User: What chemical problem does this site on RraB, a ribonuclease E inhibitor from Pseudoalteromonas carrageenovora, pose for a nanobody?

Reply: The surface is mostly helical and mixes leucines and aromatic rings with glutamates, arginines and other polar groups. A binder has to cover the greasy parts without burying polar ones unpartnered. All structures and binding outcomes here are computed, and none is measured.

User: Here is the target: MNPDLNSINNVFAKMDSNDWGISGDLKWGFFFFSSEKGYLDQIFLELKEHSYVVENIYQNENHEWILQVSKIEVLEPEKLYRRCLAFNQLAETYNAYFDGWDVGNSV
And the starting nanobody, our first baseline: QVQLQESGGGLVQPGGSLRLSCAASGSSIRFYQMGWYRQAPGKQRELVAAISSSGSTNYADSVKGRFTISRDNAKNTVYLQMNSLKPEDTAVYYCTAFSLTYDETYWGQGTQVTVSS

Modelled complex:
């Protein structure tokens, strides 16, 4: 993906205005895509060493494999931007692509 | 901060060889995944080779068997040995580093490789 710090800042501002508790731990989700499950399995093995949890590995209606991982942490807009850049390179290493993140309450 | 400087690019005939070097400064590369990307005119940037901190390697299919990535952590340097070069290998080659621990990515300025008869 091509992360945009201004867009991330706007999301954090909206979350703050809706009392998401952005200064505390939240459940951050990240999505990796590949034509082959085996590439996503390799990405998960790397991420497991960095305290990520697998939420799901599934195939969508277009026969594309999706790895959803999560981590409970405090993030700031700049750190999330840097995370997306690092995840782009991780994904490219294993013939996959990183596209998208989300956030939810940690409980 | 890591700063990356590529060297060793140039003009070579088809079938020739080049060795690219990437000197890192500012921090040790010991804990970083290192890699080489390339970008030809009018094309998207693509991964060429990657080497993990433990020495495991990955290559693009187009270069398997011809290119070899290596690292020398004592010299804080990464290498790309390019053999059996083809005109299709003509590109700017970039050294990169990333860390999942620190959420860090770094890129060099690039070095031109031109394969032409």
């Amino acid at each position: 993906m091509n992360p945009d710090l201004n867009s991330i800042n706007n999301v954090f501002a909206k979350m703050d205005s809706n009392d998401w508790g952005i200064s505390g731990d939240l459940k951050w989700g990240f999505f990796f895509f590949s034509s082959e499950k085996g590439y996503l399995d390799q990405i998960f093995l790397e991420l497991k060493e960095h305290s990520y949890v697998v939420e799901n590995i599934y195939q969508n209606e277009n026969h594309e494999w999706i790895l959803q991982v999560s981590k409970i942490e405090v993030l700031e807009p700049e750190k999330l931007y840097r995370r997306c850049l690092a995840f782009n390179q991780l994904a490219e290493t294993y013939n996959a692509y990183f596209d998208g993140w989300d956030v939810g309450n940690s409980v | 901060q890591v700063q990356l400087q590529e060297s060793g690019g140039g003009l070579v005939q088809p079938g020739g060889s080049l060795r690219l070097s990437c000197a890192a400064s500012g921090s040790s590369i010991r804990f970083y995944q290192m890699g080489w990307y390339r970008q030809a005119p009018g094309k998207q940037r693509e991964l060429v080779a990657a080497i993990s901190s433990s020495g495991s390697t990955n290559y693009a299919d187009s270069v398997k068997g011809r290119f070899t990535i290596s690292r020398d952590n004592a010299k804080n340097t990464v290498y790309l040995q390019m053999n059996s070069l083809k005109p299709e290998d003509t590109a700017v080659y970039y050294c990169t580093a990333f860390s999942l621990t620190y959420d860090e990515t770094y890129w060099g300025q690039g070095t031109q490789v031109t394969v032409s008869s």

Reply: Numbering runs sequentially along each chain, with no antibody scheme. Every mutation is in the binder.

User: Phe98→Leu, Thr101→Asp and Tyr102→Arg, all in CDR3: keep or toss, binding-wise?

Reply: Keep; predicted binding improves, and this becomes the baseline. Leu98 retains the ring's packing on target Gln89 and Leu90 and adds Ala86, perhaps because a branched chain fits the helix better. Asp101 hydrogen-bonds to target His50 as threonine did, while position 102 still only grazes target Arg82. No one mutation can take the credit.

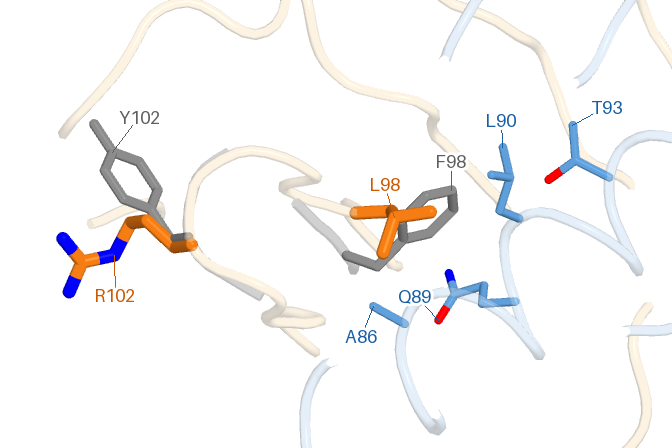
Phe98→Leu and Tyr102→Arg with target Ala86, Gln89, Leu90 and Thr93, showing old side chains in gray, new in orange and the target's in blue. The close-ups each come from a single predicted structure, whose polar contacts are dashed; the description keeps to bonds found in a majority of the models.

User: True or false: the Gln33→Glu variant, in CDR1, binds less tightly than the baseline.

Reply: True, it is predicted to bind far less tightly. Gln33 hydrogen-bonds to target Glu46 and Thr93, whereas glutamate holds no steady contact and the binder docks differently. Repulsion from Glu46 is a likely cause.

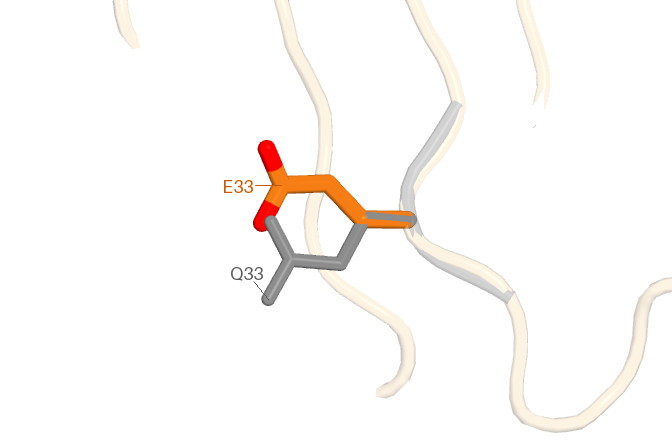
Gln33→Glu, with the old binder laid onto the new pose.

User: Would the binder bind better or worse after Gln33→Val?

Reply: Better, by prediction, so Val33 joins the baseline. It gives up glutamine's hydrogen bonds and simply rests against target Glu46. A compact, neutral group may cost less to bury here.

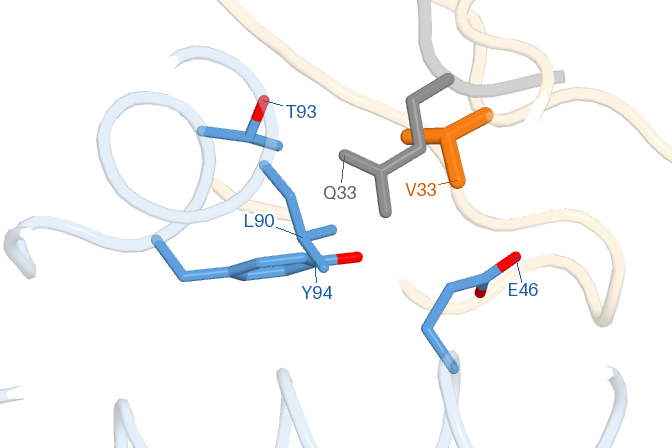
Gln33→Val with target Glu46, Leu90, Thr93 and Tyr94.

User: Explain how Ala50→Arg and Thr57→Ile in CDR2, plus Asp101→Thr, change binding.

Reply: They erode predicted binding severely, leaving no reliable docking arrangement. Ala50 lies against target Thr93, Thr57 skims Gln42 and Asp101 bonds to His50. Arginine may be too large for alanine's place, but this step cannot separate the three.

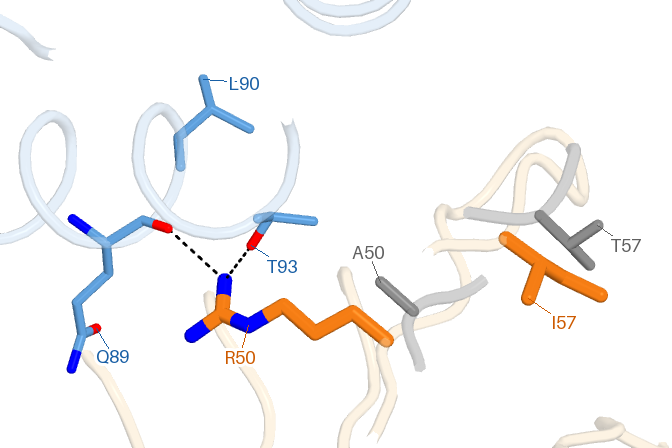
Ala50→Arg and Thr57→Ile with target Gln89, Leu90 and Thr93.

User: Thr96→Ser, Leu98→Tyr and Asp101→Thr in CDR3: keep or toss?

Reply: Toss; predicted binding worsens sharply, and the placement is again uncertain. Thr96 hardly reaches target Gln89, but Leu98 sits on Ala86, Gln89 and Leu90, where tyrosine's hydroxyl might be awkward to bury. Both this step and the previous one restore Thr101, though the starting design docks with it, so blame stays unassigned.

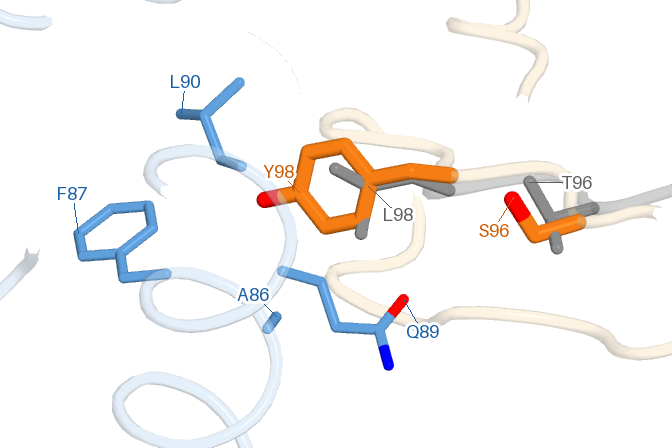
Leu98→Tyr and Thr96→Ser with target Ala86, Phe87, Gln89 and Leu90.

User: True or false: the Tyr32→Met variant, in CDR1, binds less tightly than the baseline.

Reply: False; it is predicted to bind more tightly, and Met32 is carried forward. Neither side chain steadily touches the target, so the contacts don't explain the gain.

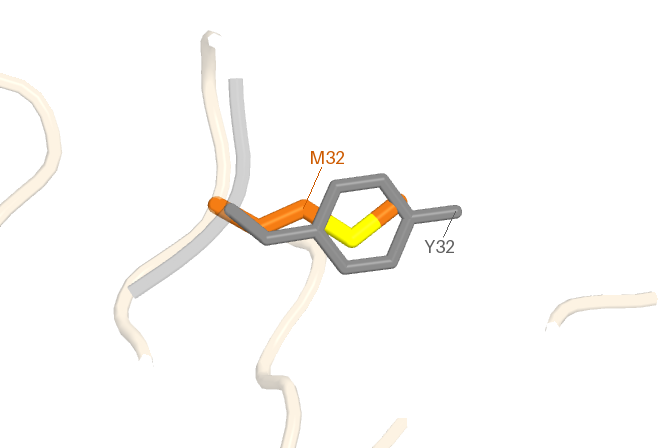
Tyr32→Met, with no target residue near enough to draw.

User: Better or worse after Leu100→Pro in CDR3?

Reply: Much worse, apparently, in the prediction. Leu100 spans target Glu46, His50, Phe87 and Leu90, while proline reaches only His50. Its short ring probably leaves the hydrophobic patch uncovered, and may also constrain the loop.

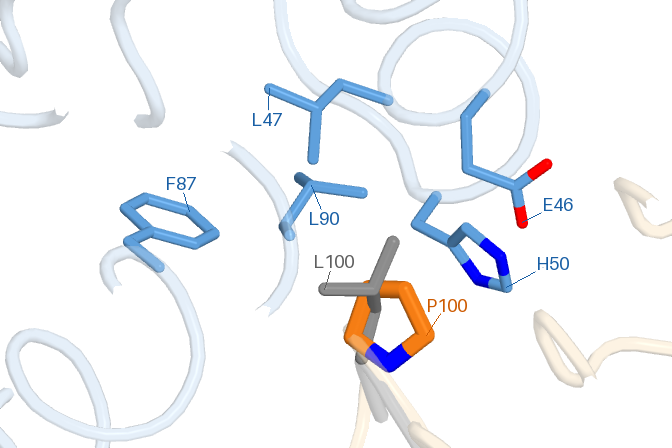
Leu100→Pro with target Glu46, Leu47, His50, Phe87 and Leu90.

User: How does Leu100→Gly change binding?

Reply: It greatly erodes predicted binding. Glycine offers only a backbone hydrogen bond to target His50, and the binder shifts. Binder Arg102 gains a salt bridge to target Glu46, which does not compensate. Flexible glycine and rigid proline both fall short, pointing to the missing leucine side chain.

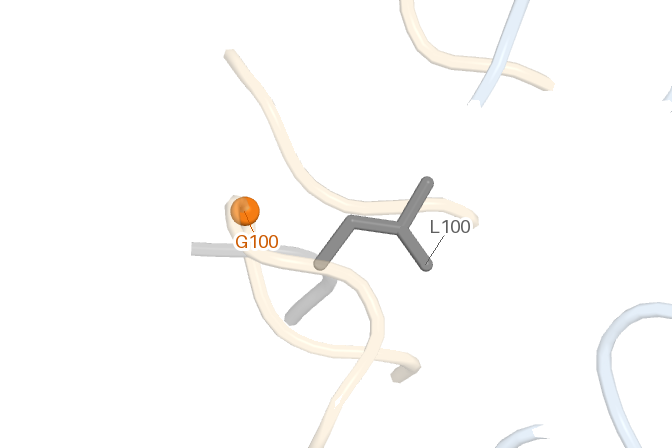
Leu100→Gly, with the old binder laid onto the new pose.

User: Asp101→Glu: keep or toss?

Reply: Either. Predicted binding is about the same, so Asp101 stays. The longer acid preserves the hydrogen bond to target His50 and adds some packing on it, suggesting room for either length.

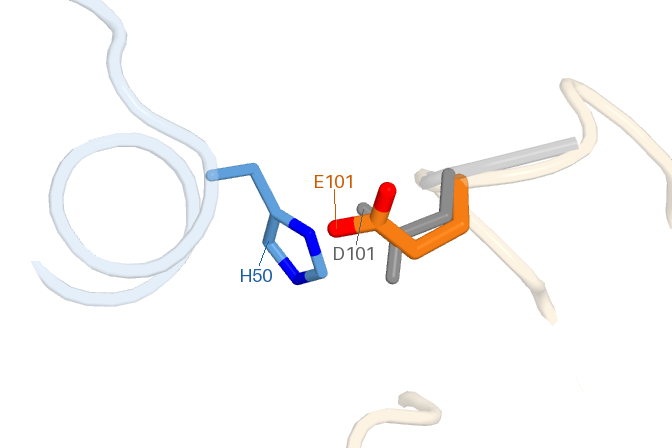
Asp101→Glu with target His50.

User: True or false: the Asn58→Arg variant, in CDR2, binds less tightly than the baseline.

Reply: False; predicted binding is roughly equal, and Asn58 remains. Asparagine hydrogen-bonds to the backbone of target Thr93 and leans on Tyr94. Arginine loses that bond but lies along Tyr94 and Asn95, seemingly an even trade.

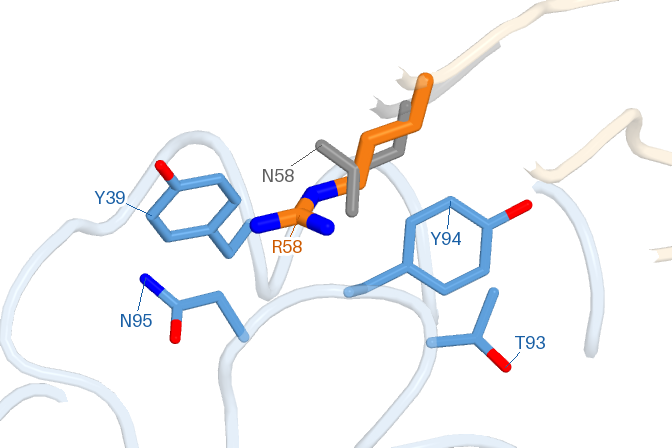
Asn58→Arg with target Tyr39, Thr93, Tyr94 and Asn95.

User: Better or worse after Phe31→Tyr in CDR1?

Reply: Neither, predicted binding is similar, and the baseline holds. Both residues bond to target His50 through their backbone, so the extra hydroxyl presumably has little to do.

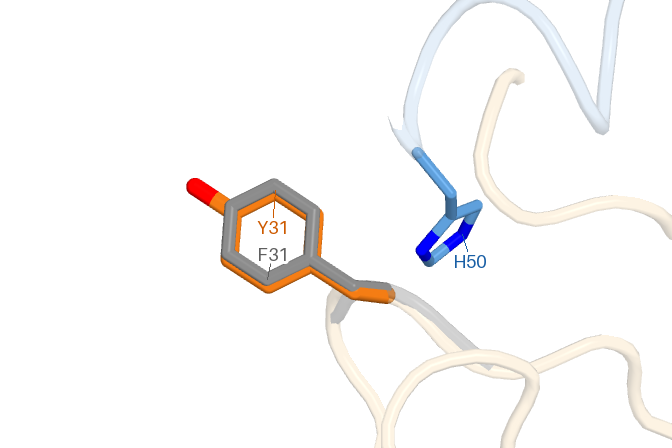
Phe31→Tyr with target His50.

User: Explain briefly how Asn58→Phe changes binding.

Reply: It erodes predicted binding. The ring touches target Tyr39, Thr93, Tyr94 and Asn95, but asparagine's hydrogen bond goes. Arginine loses that bond without penalty, so this spot may prefer a polar or flexible side chain to broader packing.

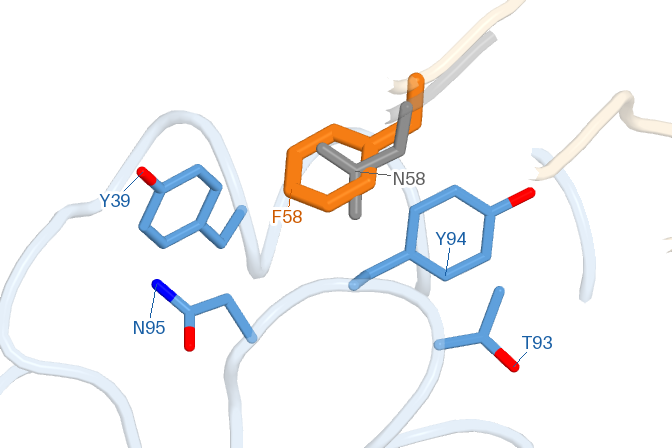
Asn58→Phe with target Tyr39, Thr93, Tyr94 and Asn95.

User: Asn58→Trp, Leu100→Thr and Asp103→Trp: keep or toss?

Reply: Toss; predicted binding falls steeply. The binder shifts, Trp58 touches only target Asn95, and Thr100 retreats to His50. In CDR3, Trp103 spreads over target residues including Phe87 and Leu90, but forfeits aspartate's salt bridge to Arg83. The new packing apparently cannot repay the combined losses.

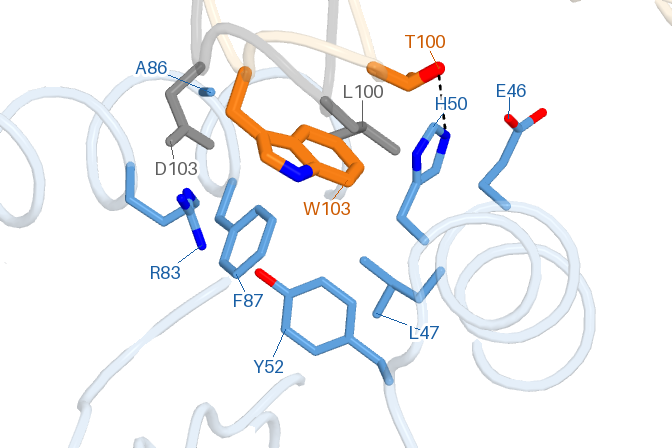
Asp103→Trp and Leu100→Thr with target His50, Tyr52, Arg83 and Phe87 among others.

User: True or false: the Ala50→Tyr variant binds less tightly than the baseline.

Reply: True, it is predicted to bind less tightly. Alanine now just brushes target Thr93, whereas tyrosine packs on Thr93 and Tyr94 and hydrogen-bonds to Gln42. Those added contacts don't explain a loss, though the bulk may be hard to accommodate.

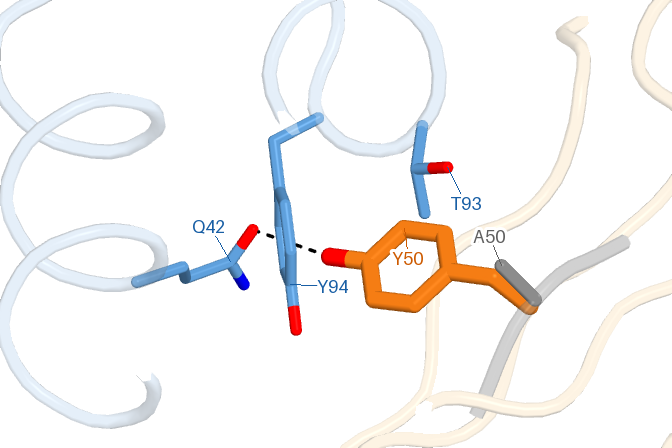
Ala50→Tyr with target Gln42, Thr93 and Tyr94.

User: Better or worse after Phe31→Ser, Leu100→His and Asp103→Gln?

Reply: Worse, the prediction says. The binder shifts, Ser31 loses hold of target His50, and His100 trades leucine's packing for a backbone bond to that histidine. Gln103 hydrogen-bonds to target Arg83 but has no charge to pair with it. Any of these could contribute.

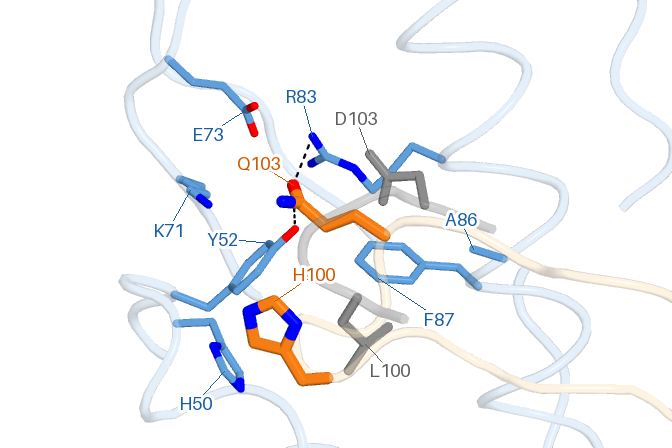
Asp103→Gln and Leu100→His with target His50, Tyr52, Arg83 and Phe87 among others.

User: How does Asp103→Thr alone change binding?

Reply: It erodes predicted binding heavily. Aspartate lies against target Arg82 and Arg83, forming a salt bridge with the latter. Threonine still hydrogen-bonds to Arg83, but loses the charge pairing and Arg82, while binder Val33 and Ser53 let go of target Glu46. The negative charge probably helps seat the whole binder.

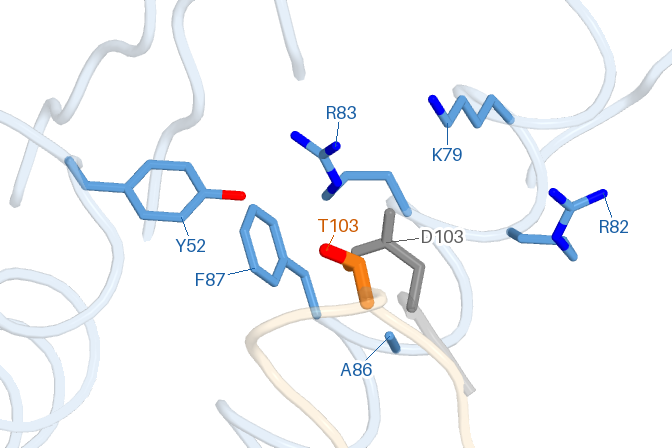
Asp103→Thr with target Lys79, Arg82 and Arg83 among others.

User: Ser54→Ala in CDR2: keep or toss?

Reply: Either. Predicted binding is essentially unaffected, so Ser54 stays. Both residues sit at the fringe of target Glu46, where the hydroxyl seems dispensable.

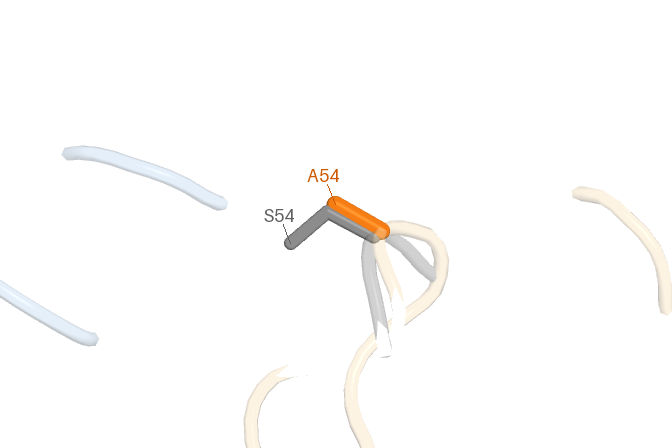
Ser54→Ala, with no target residue near enough to draw.

User: Which design comes out best overall?

Reply: The one carrying Tyr32→Met, Gln33→Val, Phe98→Leu, Thr101→Asp and Tyr102→Arg. It is predicted to bind far better than the start, with a confidently modelled interface.
Its sequence is: QVQLQESGGGLVQPGGSLRLSCAASGSSIRFMVMGWYRQAPGKQRELVAAISSSGSTNYADSVKGRFTISRDNAKNTVYLQMNSLKPEDTAVYYCTALSLDRDETYWGQGTQVTVSS

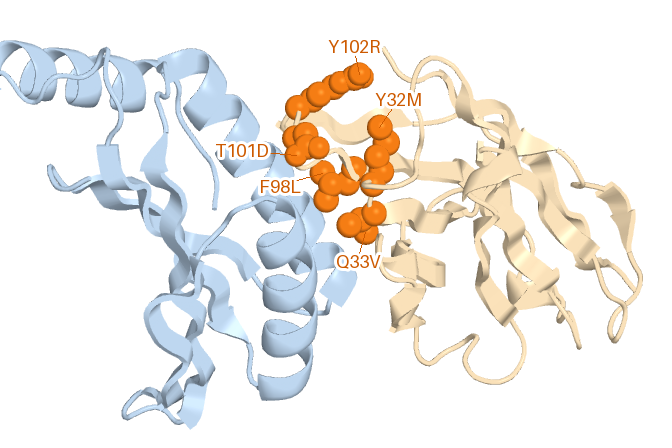
The final complex, with the target pale blue, the binder pale orange and side chains that differ from the start as orange spheres.

User: So what does this target want from a binder?

Reply: The predictions favor a CDR3 that pairs hydrophobic packing with a well-placed charge: Leu100 on target Phe87 and Leu90, and Asp103 against target Arg83. Beside them, the best design has Leu98 on target Ala86, Gln89 and Leu90, and an acid of either length at 101 for target His50.

Elsewhere they favor compact, neutral Val33 beside target Glu46, a small residue at binder position 50, and asparagine or arginine at 58. Met32 helps for no visible reason. Binder Tyr37, Ser53 and Ser56 hydrogen-bond to target Gln89, Glu46 and Gln42 respectively, though no step tests them.

They disfavor an acid at 33, shrinking Leu100, neutralizing Asp103, and aromatic bulk at binder positions 50 and 58, even when it adds contacts.